# Side-chain swaps in a minibinder against a Pseudomonas transposase family protein

The target was a transposase family protein from Pseudomonas, possibly a single domain of it.

Target sequence: MHDVNTFLPFWEGFSVIGIRPDGEALLIDLIPNPRRFPTCSGCHQPSTTIHEYCQRSIRDLPILGRSVRLNVELRRVECGACGKRMESVSWLDRYSRMTRRLAEAVTQACRRLPTLHVAELFGLHWIACVCWSDEHYKPPWRSYRKLSRSAW

Starting binder sequence: SKAFEREMQRRIFVAYAPLIVALLKKNGEGDFEFGGMPLSERQQRYLRIALRMYDSGNWSNEELLREFAAAD

Predicted structure:
Amino acid sequence: MHDVNTFLPFWEGFSVIGIRPDGEALLIDLIPNPRRFPTCSGCHQPSTTIHEYCQRSIRDLPILGRSVRLNVELRRVECGACGKRMESVSWLDRYSRMTRRLAEAVTQACRRLPTLHVAELFGLHWIACVCWSDEHYKPPWRSYRKLSRSAW
Amino acid sequence: SKAFEREMQRRIFVAYAPLIVALLKKNGEGDFEFGGMPLSERQQRYLRIALRMYDSGNWSNEELLREFAAAD
């Protein structure tokens, strides 16, 4: 794990501290880089006061055909302007259970492929893929907000 | 649809190429299988290409995608 973080441009602000099997899936443990201030999700300003740490389970693109679950340690800040707020994360929308890059890839694939096939391609259970579609309740050809070209 | 699906498979591999190469260089070629699952022939092909490009110092997602597509 020591040199892995030098080459990872896609989980900005976080460090990998473990990669381990979890059944057919891989579980990747991410903690915030302690040298980076969290950004308040309310006012979008850096905050130096951390109230607590919270764990979130987030799906990302599969690696080598294996589904990936991120165990992400997020910081809840005590923001002077906003009160207690979760930090803002550039690769993860608020309340999402998928990284932005996975969500964008699933959305695009669902325009071209049946839902069950998309679930297989991304290493998701089709129920999770259906829940994503149902939660947003949009036709597969409609896109959600894009983050960047590098996410897809 | 096969062309689209193959392009997506390539993009997913490229998204993780830096991590895959870093893990391989740390653990050796025989230990890349997390939990004992072998790489497919396509995955092995992509990995060999990525290793050559990393070793040569030529690293870009766009170039990797082109090389993977040419090998398919």
């Amino acid at each position: 794990m020591h040199d892995v973080n030098t080459f990872l441009p896609f989980w900005e602000g976080f460090s990998v501290i473990g990669i381990r099997p979890d059944g057919e899936a891989l579980l990747i443990d991410l903690i915030p880089n302690p040298r980076r201030f969290p950004t308040c999700s309310g006012c979008h300003q850096p905050s130096t006061t951390i109230h607590e740490y919270c764990q979130r389970s987030i799906r990302d693109l599969p690696i080598l055909g294996r589904s990936v679950r991120l165990n992400v340690e997020l910081r809840r800040v005590e923001c002077g302007a906003c009160g207690k707020r979760m930090e803002s994360v550039s690769w993860l929308d608020r309340y999402s259970r998928m990284t932005r890059r996975l969500a964008e890839a699933v959305t695009q694939a669902c325009r071209r492929l049946p839902t069950l096939h998309v679930a297989e391609l991304f290493g998701l259970h089709w129920i999770a893929c259906v829940c994503w579609s149902d939660e947003h309740y949009k036709p597969p050809w409609r896109s959600y907000r894009k983050l960047s070209r590098s996410a897809w | 649809s096969k062309a689209f699906e193959r392009e997506m498979q390539r993009r997913i591999f490229v998204a993780y190429a830096p991590l895959i190469v870093a893990l391989l260089k740390k653990n050796g070629e025989g230990d890349f299988e997390f939990g004992g699952m072998p790489l497919s022939e396509r995955q092995q092909r992509y990995l060999r290409i990525a290793l050559r490009m990393y070793d040569s110092g030529n690293w870009s997602n766009e170039e990797l995608l082109r090389e993977f597509a040419a090998a398919d």

Every structure and outcome here reflects a computed view of the interface, not a laboratory measurement.

## The first helix

The first mutant, E5D, shortened a binder glutamate that lay against target H117 and hydrogen-bonded to it. Its predicted binding was equivalent to that of the starting design, which remained the current lead. Aspartate kept both interactions, which probably explained the tie, although binder M37 lost contact with target R66.

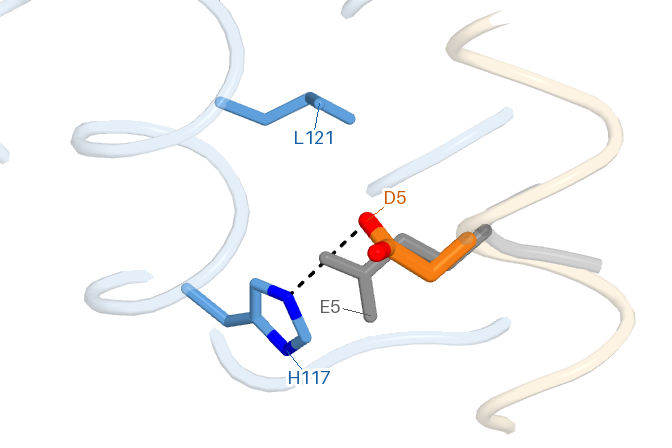
E5D beside target H117 and L121, with the old side chain gray, the new one orange and target residues blue. In every panel, a dashed line is a polar contact in that particular model; the text counts only contacts that most of the models share.

Y16L replaced a binder tyrosine that touched target F10, W11, L61, P62 and I63 and hydrogen-bonded to the L61 backbone. Judged against the current lead, the mutant's modelled hold was far looser, and the swap was dropped. Leucine kept most of the nonpolar contacts but lost W11 and the hydrogen bond, suggesting that a purely hydrophobic side chain served this site poorly.

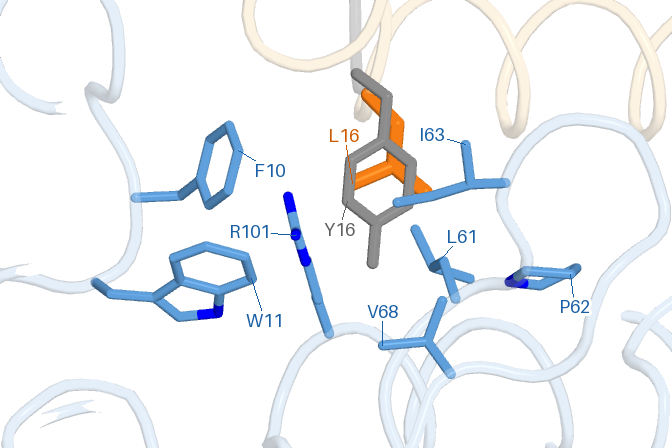
Y16L among target F10, W11, L61, P62, I63 and R101.

E5A removed the binder carboxylate that bonded to target H117. Of the mutant and the current lead, neither was predicted to bind better, so glutamate stayed. Alanine gave up H117 and only grazed target L113 and L121, implying that the hydrogen bond was worth little.

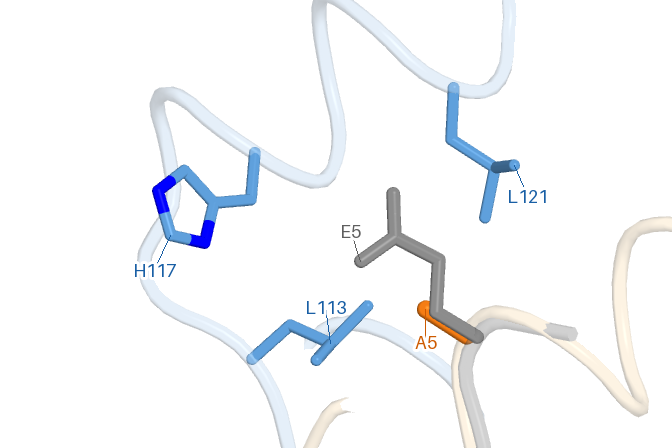
E5A near target L113, H117 and L121.

## Around target residues 61 to 66

F32G removed a ring in the binder's second strand that rested on target L64. The computed effect on binding was neutral, and the swap was not kept. Glycine made no steady contact, but binder F34 gained target I63, and a backbone hydrogen bond to target R66 passed from binder F34 to G35. These adjustments may have offset the loss.

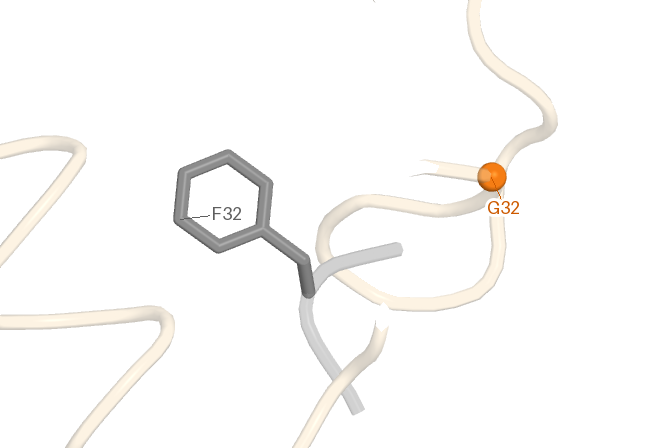
F32G, with the old binder laid onto the new pose and no target residue near enough to draw.

Y16N put a small amide in place of the binder tyrosine that spanned target F10, W11 and L61 through I63. The prediction was favorable, and this mutant became the current lead. Asparagine touched target I63 and hydrogen-bonded to R101 and the P62 backbone, while the backbone of binder A15 also bonded to R101. This polar network, which a leucine side chain could not supply, apparently outweighed losing the ring and the contact between binder E5 and target H117.

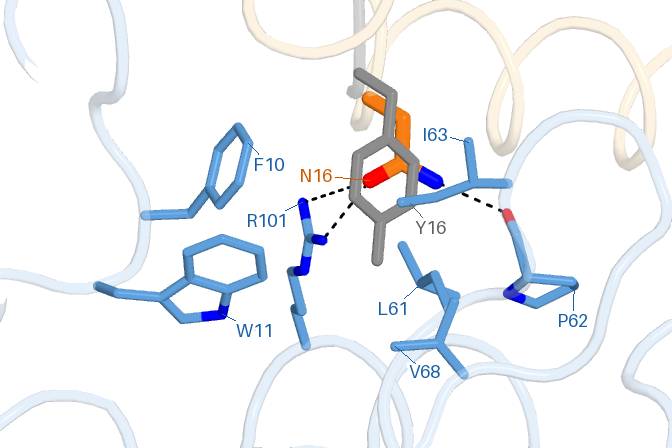
Y16N among target F10, W11, L61, P62, I63 and R101.

F34I altered a binder loop residue that touched target L26 and L64 and bonded through its backbone to R66. In the model, the swap left binding no better or worse, and phenylalanine stayed. Isoleucine lost L64 but kept L26 and the backbone bond, so an aromatic ring seemed unnecessary.

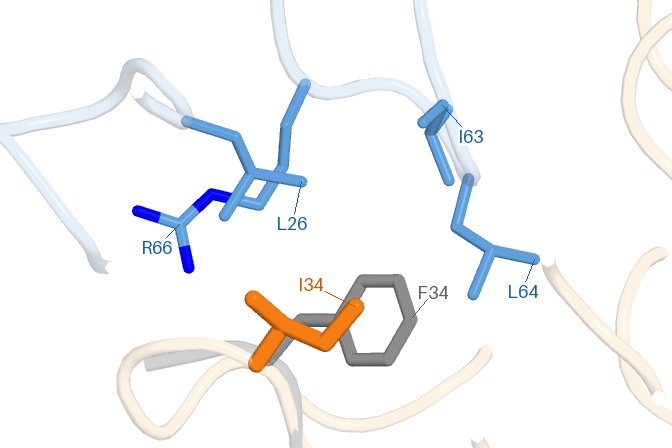
F34I beside target L26, I63, L64 and R66.

F13W enlarged a ring on the binder's first helix that leaned on target L64. Predicted binding matched that of the current lead, which was retained. Tryptophan met the same leucine and, despite added contacts elsewhere along the helix, its extra bulk found no new partner.

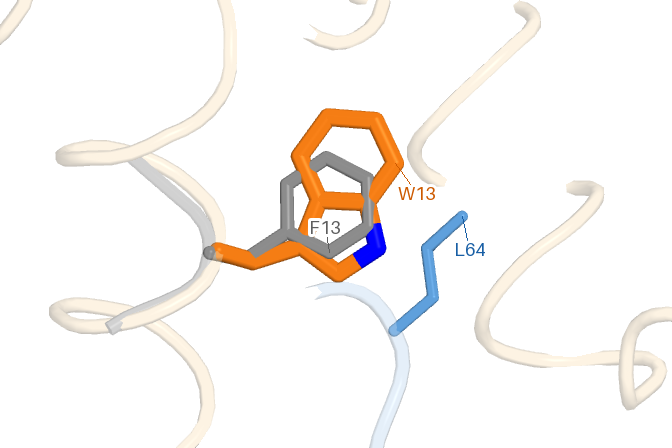
F13W beside target L64.

## Positions off the contact surface

L47V trimmed a residue in the binder's second helix that had no steady contact with the target. The mutant's computed hold was firmer, and it became the current lead, carrying Y16N and L47V. Valine made no steady contact either. Binder L23 gained target V4, but that had also happened with F13W without benefit, so the contacts did not explain the improvement.

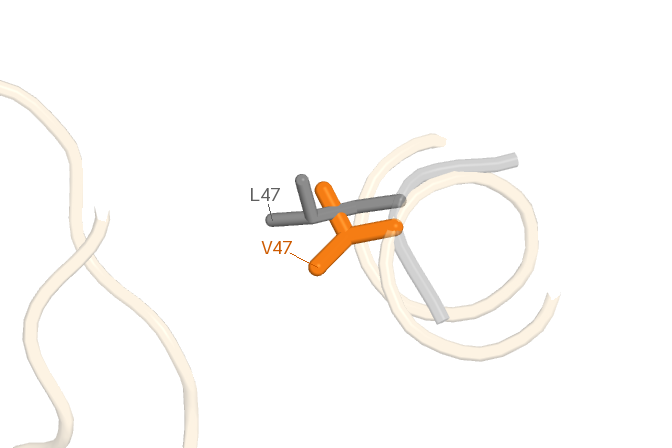
L47V, with no target residue near enough to draw.

F32N placed a polar group at a binder strand position that by now had no lasting target contact. Neither design emerged as the better predicted binder, and the current lead stood. Asparagine likewise stayed clear of the target. Binder N16 gained a bond to the target L61 backbone, and binder L19 reached target F10 and I63, without evident benefit.

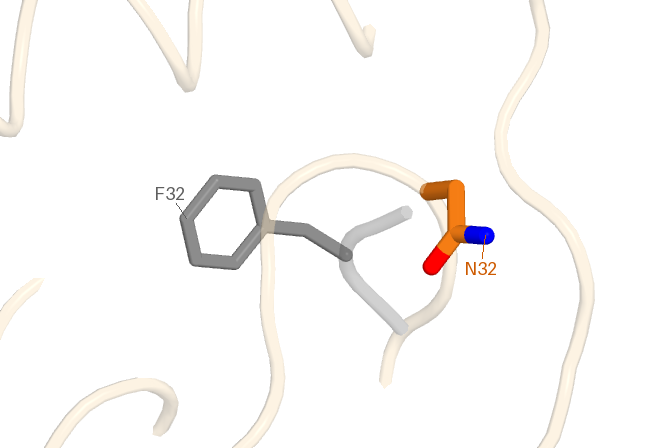
F32N, with the old binder overlaid on the new pose and no target residue within drawing range.

R11K exchanged one positive binder residue for another. The arginine had engaged target W152 in the starting design but had no stable partner in the current lead. The predicted effect was neutral, and arginine stayed. Lysine also lacked a partner, so there was probably little to gain or lose.

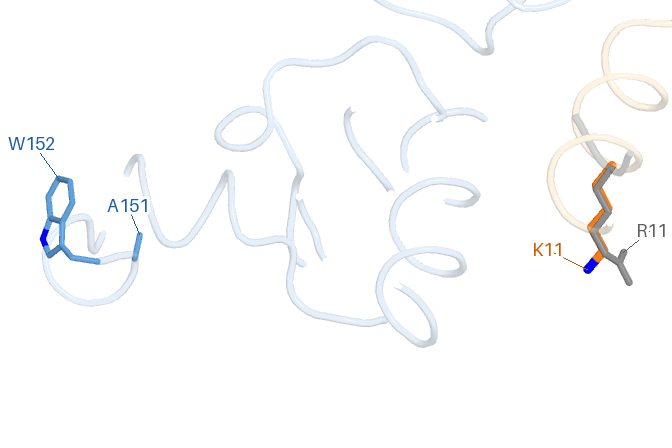
R11K near target A151 and W152.

## The start of the first helix and the loop after the second strand

E5V replaced the binder glutamate, which now touched target L113 and again hydrogen-bonded to H117. The swap had no effect on predicted binding and was set aside. Valine kept only L113, another sign that the H117 bond was dispensable.

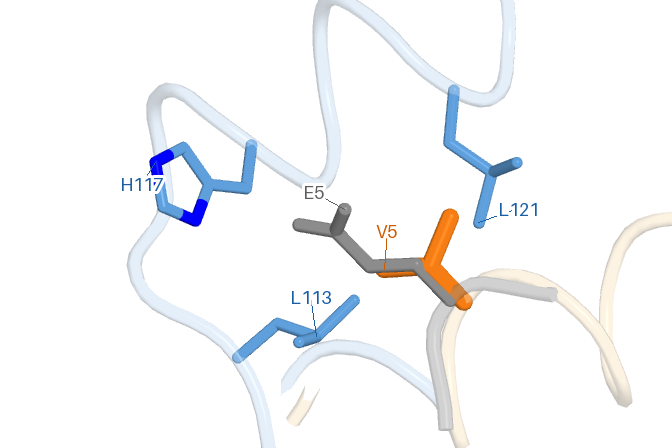
E5V near target L113, H117 and L121.

G35L added a side chain to a binder loop glycine that had no steady target contact. In the model, the mutant appeared better at binding, and G35L joined Y16N and L47V in the current lead. Leucine only brushed target I19 and L26, while binder W59 gained target F7 and binder L19 lost target W11. Added hydrophobic cover or a less flexible loop may have helped, but such light contacts left the cause uncertain.

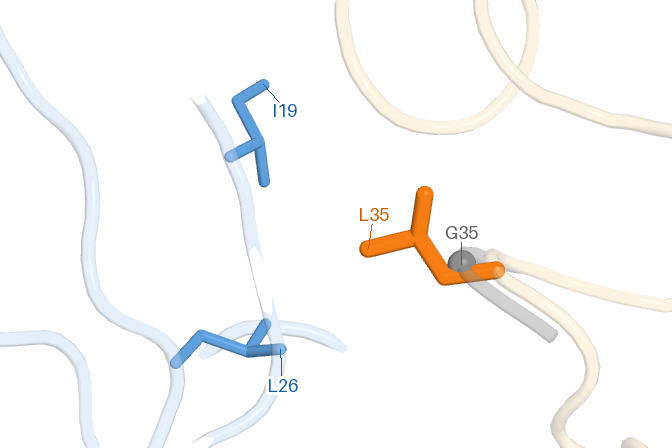
G35L near target I19 and L26.

E5H put an imidazole ring where the binder glutamate now touched only target L113. Neither version was predicted to bind better, so the current lead was unchanged. Histidine kept L113, consistent with a tolerant position. Binder W59 lost target F7 at no apparent cost, which argued against that contact explaining the gain from G35L.

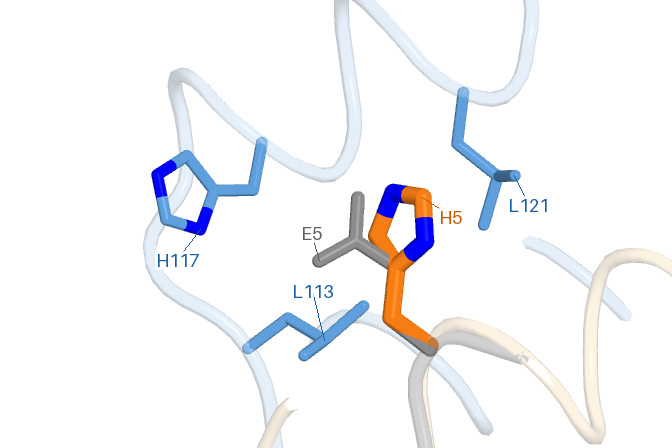
E5H near target L113, H117 and L121.

## The face toward the target's N-terminal segment

A22K lengthened a binder alanine that sat against target V4. The modelled hold was neither firmer nor looser, and alanine stayed. Lysine kept V4 and hydrogen-bonded to the target T6 backbone, while binder W59 lost target F7. The cost of ordering a flexible side chain may have cancelled the new bond's value.

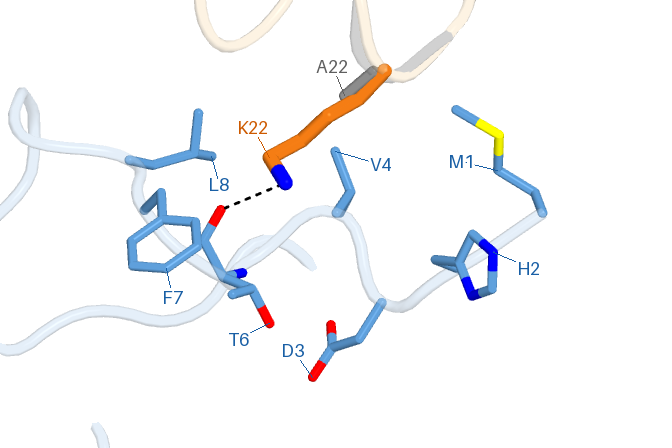
A22K beside target V4, T6 and neighboring N-terminal residues.

P18M replaced a proline in the binder's first helix that nestled against target P9 and F10. The computed effect on binding was neutral, and proline stayed. Methionine met target F7 instead, as binder W59 lost it. Binder L19, L23 and K25 gained target W11, I19 and H2, respectively, so one set of contacts seemed to have been traded for another of similar worth.

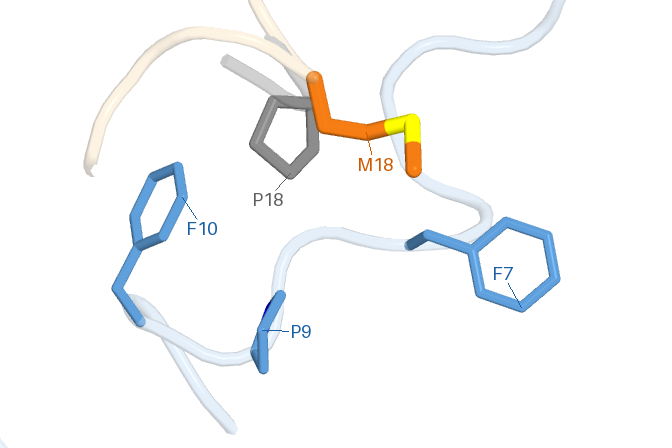
P18M beside target F7, P9 and F10.

N16K introduced a positive charge where the binder asparagine touched target I63 and bonded to R101 and the P62 backbone. No net effect on binding was predicted, and asparagine stayed. Lysine lay along target F10 and I63 and formed a salt bridge with D60, though close to the like charge of R101. That bridge, perhaps aided by a new bond from binder R11 to target Q108, may have made up for the lost hydrogen bonds.

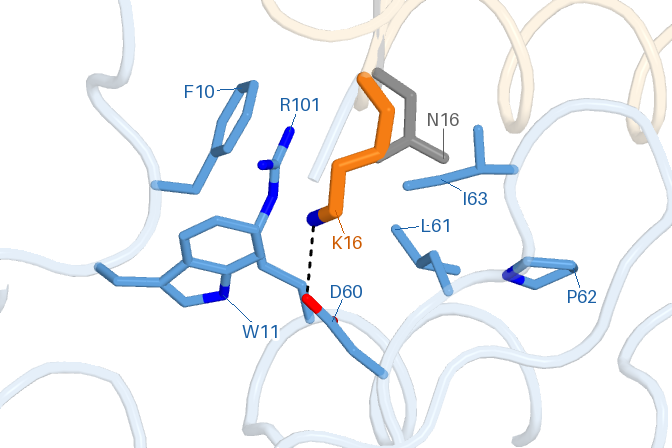
N16K among target F10, D60, P62, I63 and R101.

## The interface as a whole

The best design overall combined Y16N, L47V and G35L. It was predicted to bind far better than the start, and its interface was modelled with confidence.

Final binder sequence: SKAFEREMQRRIFVANAPLIVALLKKNGEGDFEFLGMPLSERQQRYVRIALRMYDSGNWSNEELLREFAAAD

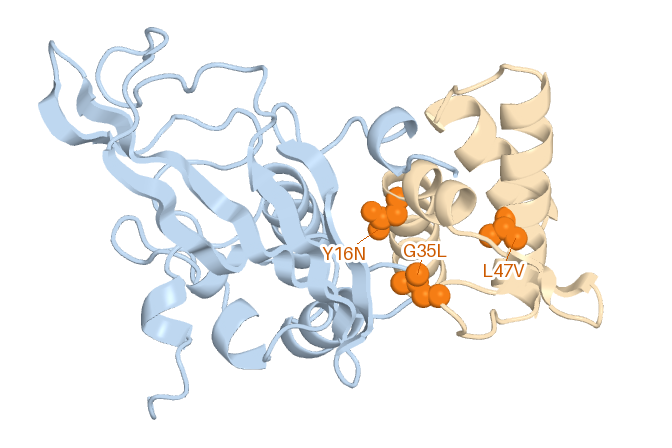
The final complex, with the target pale blue, the binder pale orange and the side chains from Y16N, G35L and L47V as orange spheres.

The predictions favored a largely hydrophobic interface carried by the binder's first helix. Binder F4, M8 and I12 covered a patch including target A109, L113, L121 and F122. Binder F13, I20, F34 and L39 gathered around target L64, while binder P18, L19, A22 and L23 met the target's N-terminal segment. Many of these positions were never swapped, so their importance was inferred from contacts alone.

Within that surface, binder position 16 favored a side chain able to make a polar interaction. Asparagine outranked tyrosine, lysine later matched asparagine, and leucine was the choice to avoid. The predictions also preferred leucine to glycine at binder position 35 and valine to leucine at 47, for less clear reasons. Binder positions 5, 11, 13, 18, 22, 32 and 34 tolerated the swaps tried, but extra bulk or an extra hydrogen bond there brought no predicted gain.